# Tuning a minibinder against a Paenibacillus DUF1572 family protein

Target sequence: MKYEFHREWLTKKFEEIRRRLLKAIDQLNEQQLNWVPSASVQSIPSILRHIEDNIMIRVRNSILLEELACDRRSLLEQAHMTKEEAIDLVDRNMLLIINVLNDVSDETLEQLQEVRGKLRSNLDMLHQCAAHYSEHMGQVFYLAKLSLGDSYHTTSV

Starting binder: SDLANLSREEYIELREQAQEAYRSYREARDAHRARFGPDPDDPIEQAFARVQLKLNWLDDLLQ

Co-folded model of the target and the binder:
Amino acid sequence: MKYEFHREWLTKKFEEIRRRLLKAIDQLNEQQLNWVPSASVQSIPSILRHIEDNIMIRVRNSILLEELACDRRSLLEQAHMTKEEAIDLVDRNMLLIINVLNDVSDETLEQLQEVRGKLRSNLDMLHQCAAHYSEHMGQVFYLAKLSLGDSYHTTSV
Amino acid sequence: SDLANLSREEYIELREQAQEAYRSYREARDAHRARFGPDPDDPIEQAFARVQLKLNWLDDLLQ
């Protein structure tokens, strides 16, 4: 297959994002998970819902051609998330992308989607997702570190 | 939300992730070039350029 190098590399990357997000979430109790440091800072649930919404748009709708769900912006503003919901969100969405990487054709990976006024292939978008969700991973780690202080354990291992 | 409102400590954490992304994509780019030759239009080259630009931007902010 023409893109097997990319599929394998991206699969490992999304597996890493999944594992590291779950390691950060596992350290937190439910109050720490839902903590909002200030009005100008996104909470961990808000960050996770943003990742899910991005996957809905860029993967489910743009690659798999599924119709978008109802108004998801109001769901992004929902405040509370249990640890079970956070774990399920991370697992569900990372496994979805990994399944796409394994199952879609090379031709589907070559097809273009529009991202902020530019055309990008689906494969390029998946690389952009990997980098974008790694950035959000850093935001989650920062919030976990603020909550736990010296008790925080790094996720890099 | 706007990343410009982050504290210095938050930017330091984001730079750690950007450094990891840079190293990870540099290795992927080098491996891809070794196997398939350089191709400036390949998505791996574009992904590397994006993570390099992000790391440079964070380094400039943190000076």

Every structure and effect described here comes from a prediction model, with no binding measured in the laboratory.

## Around the target's F5 and H6

Problem: Binder F36, in helix 1, rests on target F5, while P43, in helix 2, lies against target H6, L123 and D124. What does F36Y/P43R do?

Solution: It is expected to hurt badly, leaving no reliable pose. A long, charged arginine may fit poorly in the compact proline's place, though either mutation could be responsible.

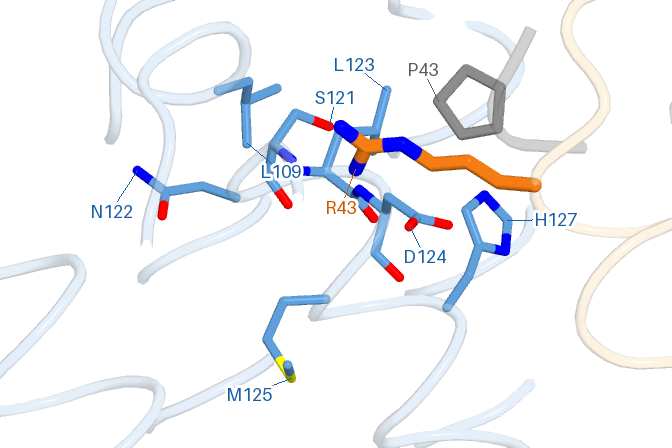
P43R overlaid on the earlier pose near target L123, D124 and H127, with the old side chain gray, the new one orange and target residues blue. Here and below, any dashes link polar atoms that lie close in one sampled model; some don't hold up in repeat predictions, and the text doesn't count them.

Problem: Binder D42, in the loop between the helices, hydrogen-bonds to target H6. Does F36L/D42E, which also replaces the ring on target F5, improve matters?

Solution: This variant is expected to hurt greatly and has no dependable placement. Even conservative mutations alter shape and reach, which may matter here.

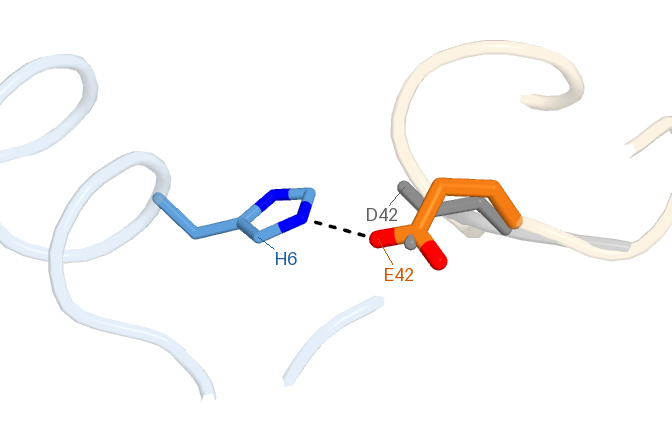
D42E beside target H6.

Problem: Binder S1, at the N-terminus, grazes target Q42. How does S1N/D42L fare, with leucine replacing the hydrogen-bond partner of target H6?

Solution: It too is expected to hurt severely. With no trustworthy pose, the cause remains open.

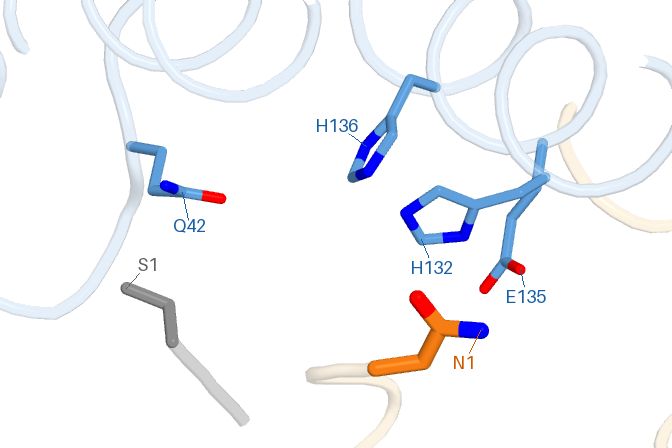
S1N overlaid on the earlier pose near target Q42, H132 and H136.

## Helix 1 and its flanks

Problem: Binder E9, early in helix 1, brushes target Y142, and I44, in helix 2, brushes target H6 and H127. What follows from E9V/I44S?

Solution: The pair is expected to hurt a great deal, and no convincing complex forms. Such light contacts do not explain this, although valine and serine both favor helices less than the residues they replace.

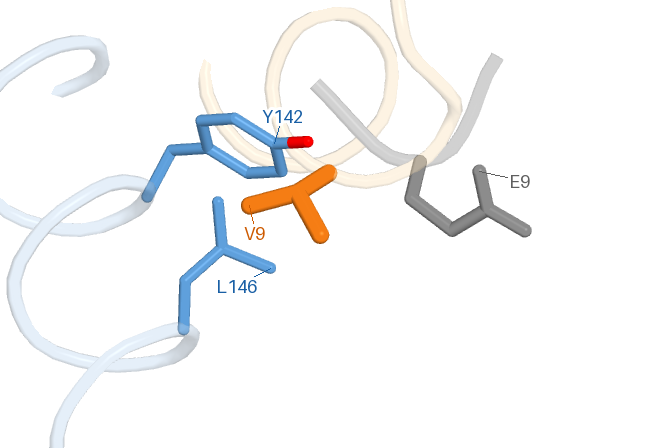
E9V overlaid on the earlier pose near target Y142 and L146.

Problem: Midway along helix 1, binder S24 hydrogen-bonds to target K13. Y25 sits against target W9 and H127, also hydrogen-bonding to the histidine, backbone included. What about S24A/Y25L?

Solution: It is expected to hurt sharply. The binder shifts, A24 merely leans on target K13, and L25 hardly reaches target W9 and A131. Losing the hydroxyls and the ring probably removes an anchor.

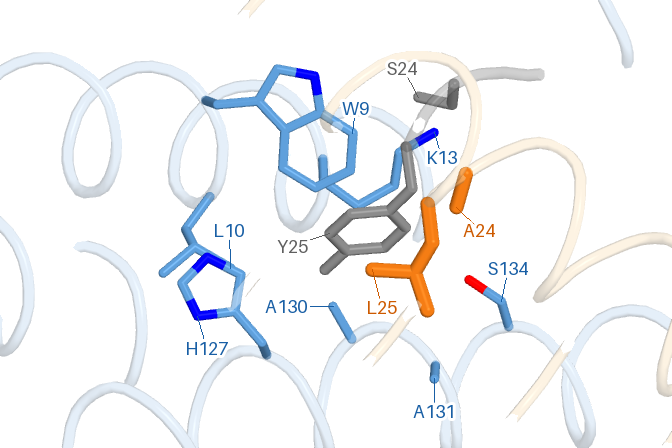
S24A/Y25L near target W9, K13, H127 and A131.

Problem: Binder E9 skims target Y142, and R23, also in helix 1, has no lasting target contact. Does E9A/R23E matter?

Solution: It is expected to help, and replaces the starting design as the current lead. The mutated positions make no new contacts, but binder I44 now packs against target F5 and H127. The benefit may be indirect, through helix stability or charge balance.

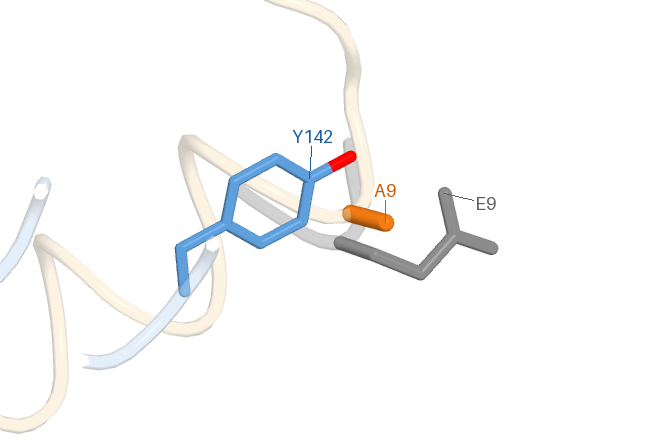
E9A beside target Y142.

Problem: Binder A9 only grazes target Y142, whereas E10 packs against it. What happens with A9I/E10I?

Solution: The change is expected to hurt. I9 gains target Y142 and L146, but I10 makes only glancing contact, and binder E13 and L14 leave target K145 and Q139, respectively. Adjacent branched side chains may unsettle this turn.

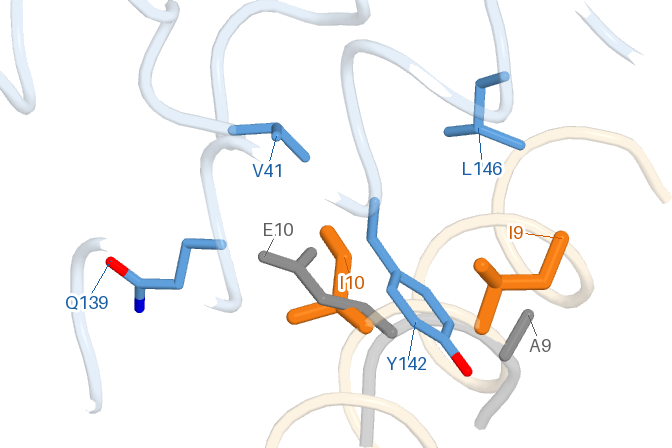
A9I/E10I near target V41, Y142 and L146.

Problem: In the binder's N-terminal tail, D2 has no regular partner and L3 brushes target E135. S24 hydrogen-bonds to target K13. How does D2A/L3F/S24Y compare?

Solution: It is expected to hurt heavily. A2 grazes target Q42, F3 reaches target E135 and Q139, and Y24 meets target K13 and W9, hydrogen-bonding to the latter's backbone. However, binder Y25 loses W9, so the new ring may displace a more useful one.

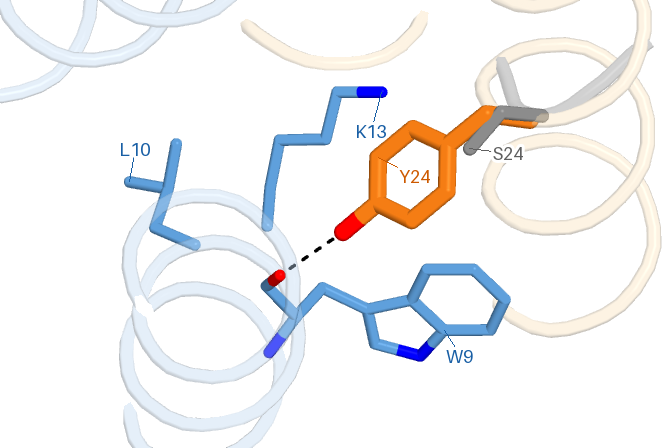
S24Y near target W9, L10 and K13.

## Facing the target's E135 to Y142

Problem: Binder L3 lightly touches target E135, and Q17, in helix 1, lies on target G138 and F141. What is the effect of L3R/Q17G?

Solution: This pair is expected to help and becomes the current lead. R3 finds no stable partner, and G17 skims the target from S134 to Q139. The binder shifts: its E10 trades target Y142 for V41 and a hydrogen bond to S40, while its I12 picks up Y142. Glycine may allow this reseating, though its role is not isolated.

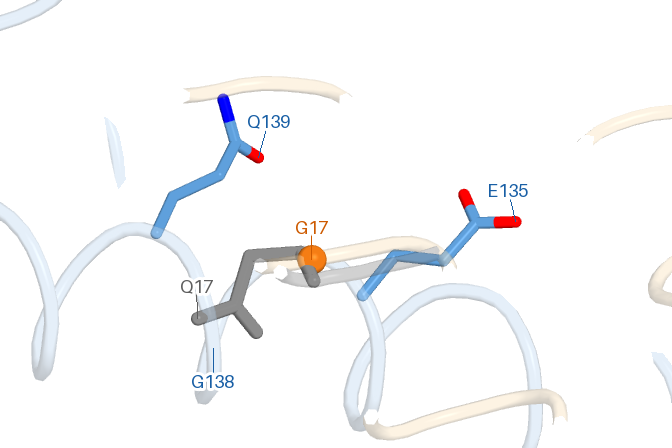
Q17G near target E135, G138 and Q139, with the old binder overlaid on the new pose.

Problem: Binder G17 skims target G138 and its neighbors, E20 forms a salt bridge with target R20, and F36 covers target F5. Where does G17A/E20K/F36L leave the design?

Solution: It is expected to hurt. A17 changes little, but K20 puts a positive charge beside target R20, and L36 scarcely reaches target F5. Repulsion and thinner packing are both plausible causes.

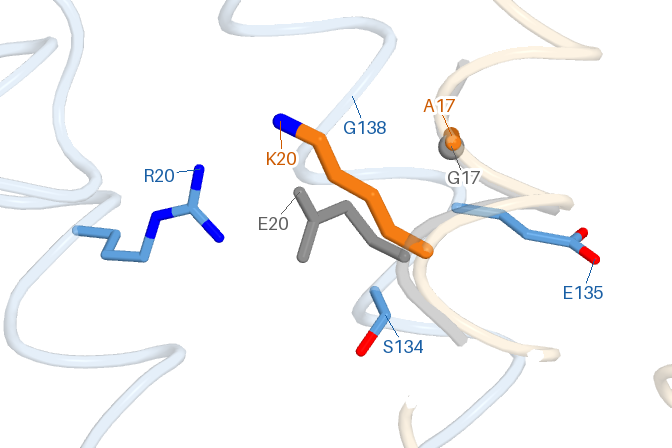
G17A/E20K near target R20, S134 and G138, with the old binder overlaid on the new pose.

## The W9 patch and the Y142 edge

Problem: Binder A28, in helix 1, nestles against target W9, while Q46, in helix 2, just reaches target D124. What does A28L/Q46L bring?

Solution: The variant is expected to hurt. L46 has no persistent contact. L28 touches target F5 as well as W9, but binder S24 and A31 lose their packing on target K13 and F5, respectively. Leucine may prop the helix away.

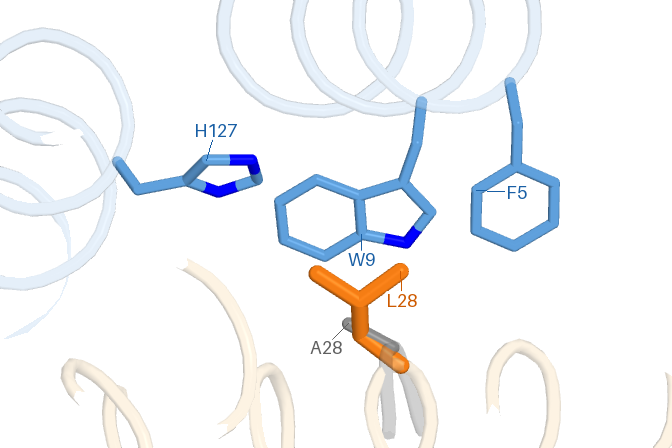
A28L near target F5, W9 and H127.

Problem: Binder A9 brushes target Y142, and E13, a helical turn later, packs against target Q139, Y142 and L143. How does A9E/E13A do?

Solution: It is expected to make little difference, so the current lead stays. E9 remains peripheral, A13 keeps only target Y142, and binder E10 leaves target S40 and V41. The long side chain at 13 appears dispensable.

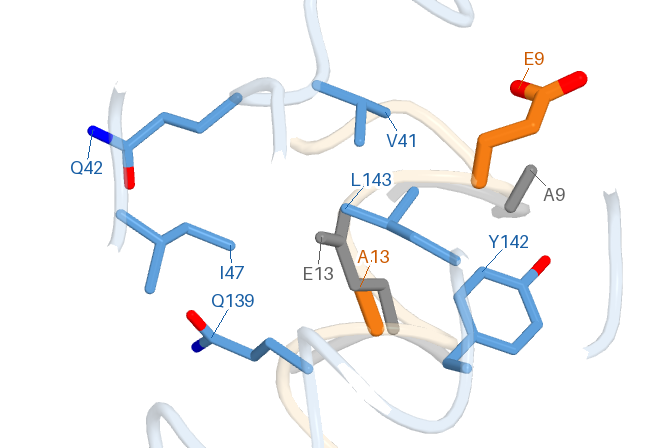
A9E/E13A near target V41, Q139, Y142 and L143.

Problem: Binder A28 rests on target W9, and F36 on target F5. What comes of A28L/F36Y?

Solution: This combination is expected to hurt. Y36 keeps target F5 and L28 adds it, yet binder S24 and A31 lose the same packing as with A28L/Q46L. The repetition points to crowding by leucine.

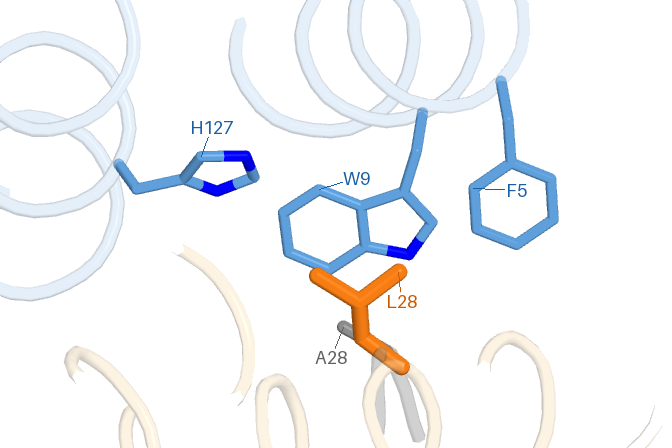
A28L beside target F5, W9 and H127.

## Around the target's E135

Problem: Binder E13 lies against target Q139, Y142 and L143, L14 grazes target Q139, and K54, in helix 2, forms a salt bridge with target E135. What does E13A/L14I/K54R achieve?

Solution: Together they are expected to help, giving a new current lead. A13 retains target Y142, I14 packs on target E135 and Q139, and R54 preserves the salt bridge. Binder A18 also reaches E135, and binder E10 switches its hydrogen bond from target S40 to the backbone of Q42. A snugger fit around E135 is the likely gain, with no single mutation earning the credit.

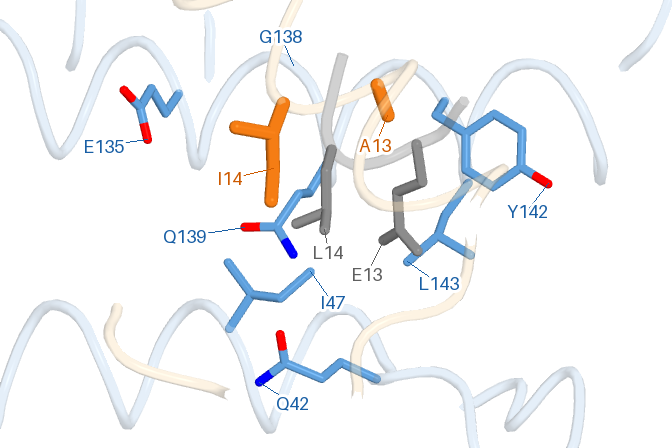
E13A/L14I near target E135, Q139 and Y142.

Problem: Binder R3 brushes target Q42, and G17 skims target S134, E135 and G138. Does R3L/G17E change the outlook?

Solution: The expected effect is neutral, and neither mutation is kept. L3 packs on target E135, H136 and Q139, while E17 pairs with target R20 and lies on M137, G138 and F141. Binder E10, A18 and A21 lose contacts, perhaps cancelling the gains. Glycine is apparently not essential at 17.

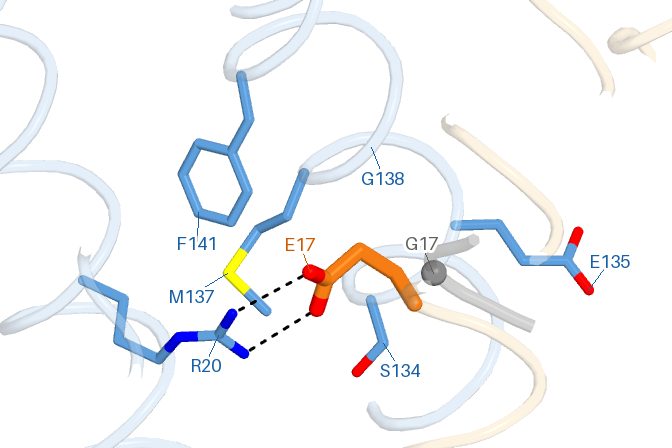
G17E near target R20, M137, G138 and F141.

Problem: Binder G17 lies near target G138, A21 in helix 1 packs on target A131, and I44 on target H6. How does G17Y/A21W/I44H turn out?

Solution: It is expected to hurt drastically, with no credible pose. The large rings may not fit between the closely apposed helices, and histidine at 44 could contribute.

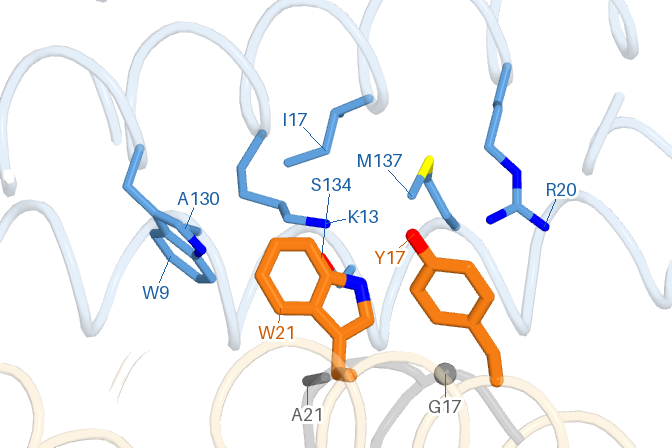
G17Y/A21W near target K13, R20, A130 and S134.

## The binder's loops and helices

Problem: Binder S1 now grazes target H132 and H136, and D42 still hydrogen-bonds to target H6. What results from S1Q/D42F?

Solution: No real change is expected, and the current lead stands. Q1 hydrogen-bonds to target Q42 and rests on H136, while F42 has no consistent contact. Unless Q1 compensates, the bond to H6 is dispensable here, which cautions against blaming its loss for the earlier results at 42.

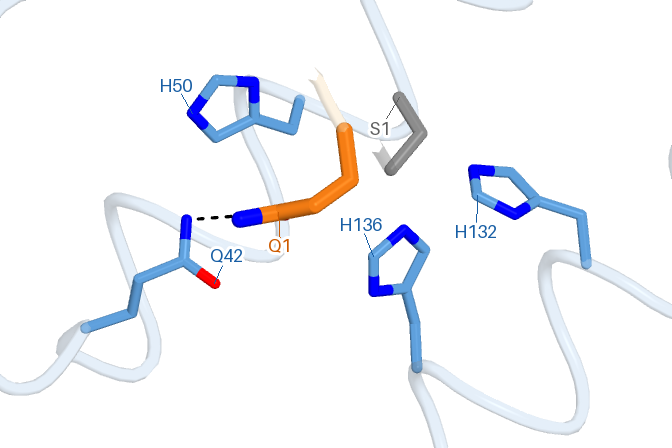
S1Q near target Q42, H132 and H136.

Problem: Binder D2 lacks a steady partner, while R54 packs against and pairs with target E135. What about D2N/R54F?

Solution: These mutations are expected to hurt. N2 remains unengaged, and F54 touches target E135 without a salt bridge, as binder I14 and A18 lose that residue. The glutamate probably prefers a positive partner.

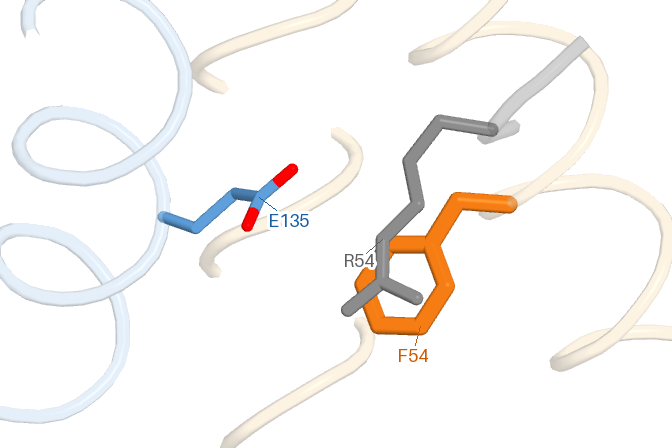
R54F beside target E135.

Problem: Binder A21 sits on target A131, and A28 on target W9. How does A21P/A28R fare?

Solution: It is expected to hurt profoundly, and no reliable pose emerges. Proline may break helix 1, while arginine is probably too large for the space beside target W9.

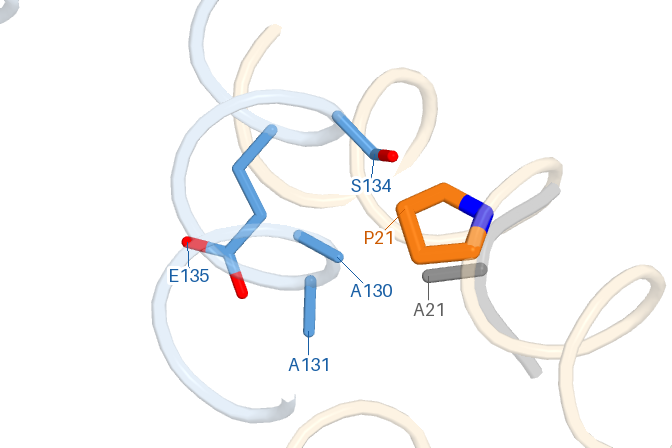
A21P overlaid on the earlier pose near target A130, A131 and S134.

## What this target wants

The best design overall carries L3R/E9A/E13A/L14I/Q17G/R23E/K54R. It is predicted to be far better than the start, with a confidently modelled interface.

Final binder: SDRANLSRAEYIAIREGAQEAYESYREARDAHRARFGPDPDDPIEQAFARVQLRLNWLDDLLQ

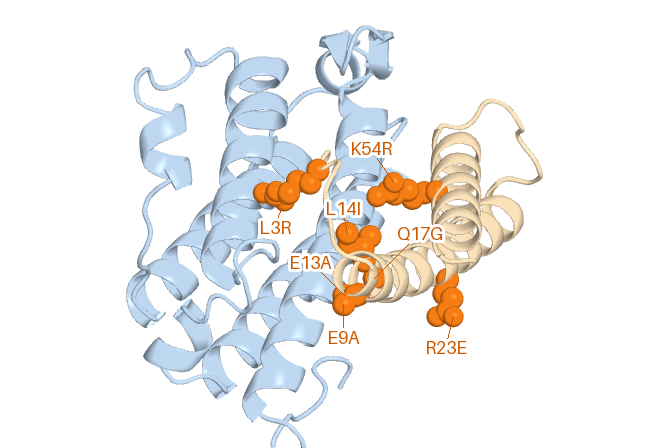
The final complex, with the target pale blue, the binder pale orange and side chains that differ from the start shown as orange spheres.

Because mutations came in groups, preferences at single positions are inferences. The predictions favor a binder helix 1 that lies close to the target, with Y25 against target W9 and H127, S24 hydrogen-bonded to target K13, and small alanines at 21 and 28 facing target A131 and W9. Binder A31, H32 and F36 cover target F5, while P43, I44 and A47 supply compact nonpolar packing around target H6, L123 and H127.

They also favor complementary charges: an acid at binder 20 for target R20, and a base at binder 54 for target E135, with binder I14 and A18 packed alongside. Binder E10 reaches the target's V41 and Q42, alanine suffices at 13 against target Y142, and 17 accepts glycine or glutamate.

The predictions argue against bulk at binder 21, 24 and 28, proline within helix 1, replacing Y25 or F36, and giving up either salt bridge. Extra contacts are of little use when they cost the neighboring residues their fit.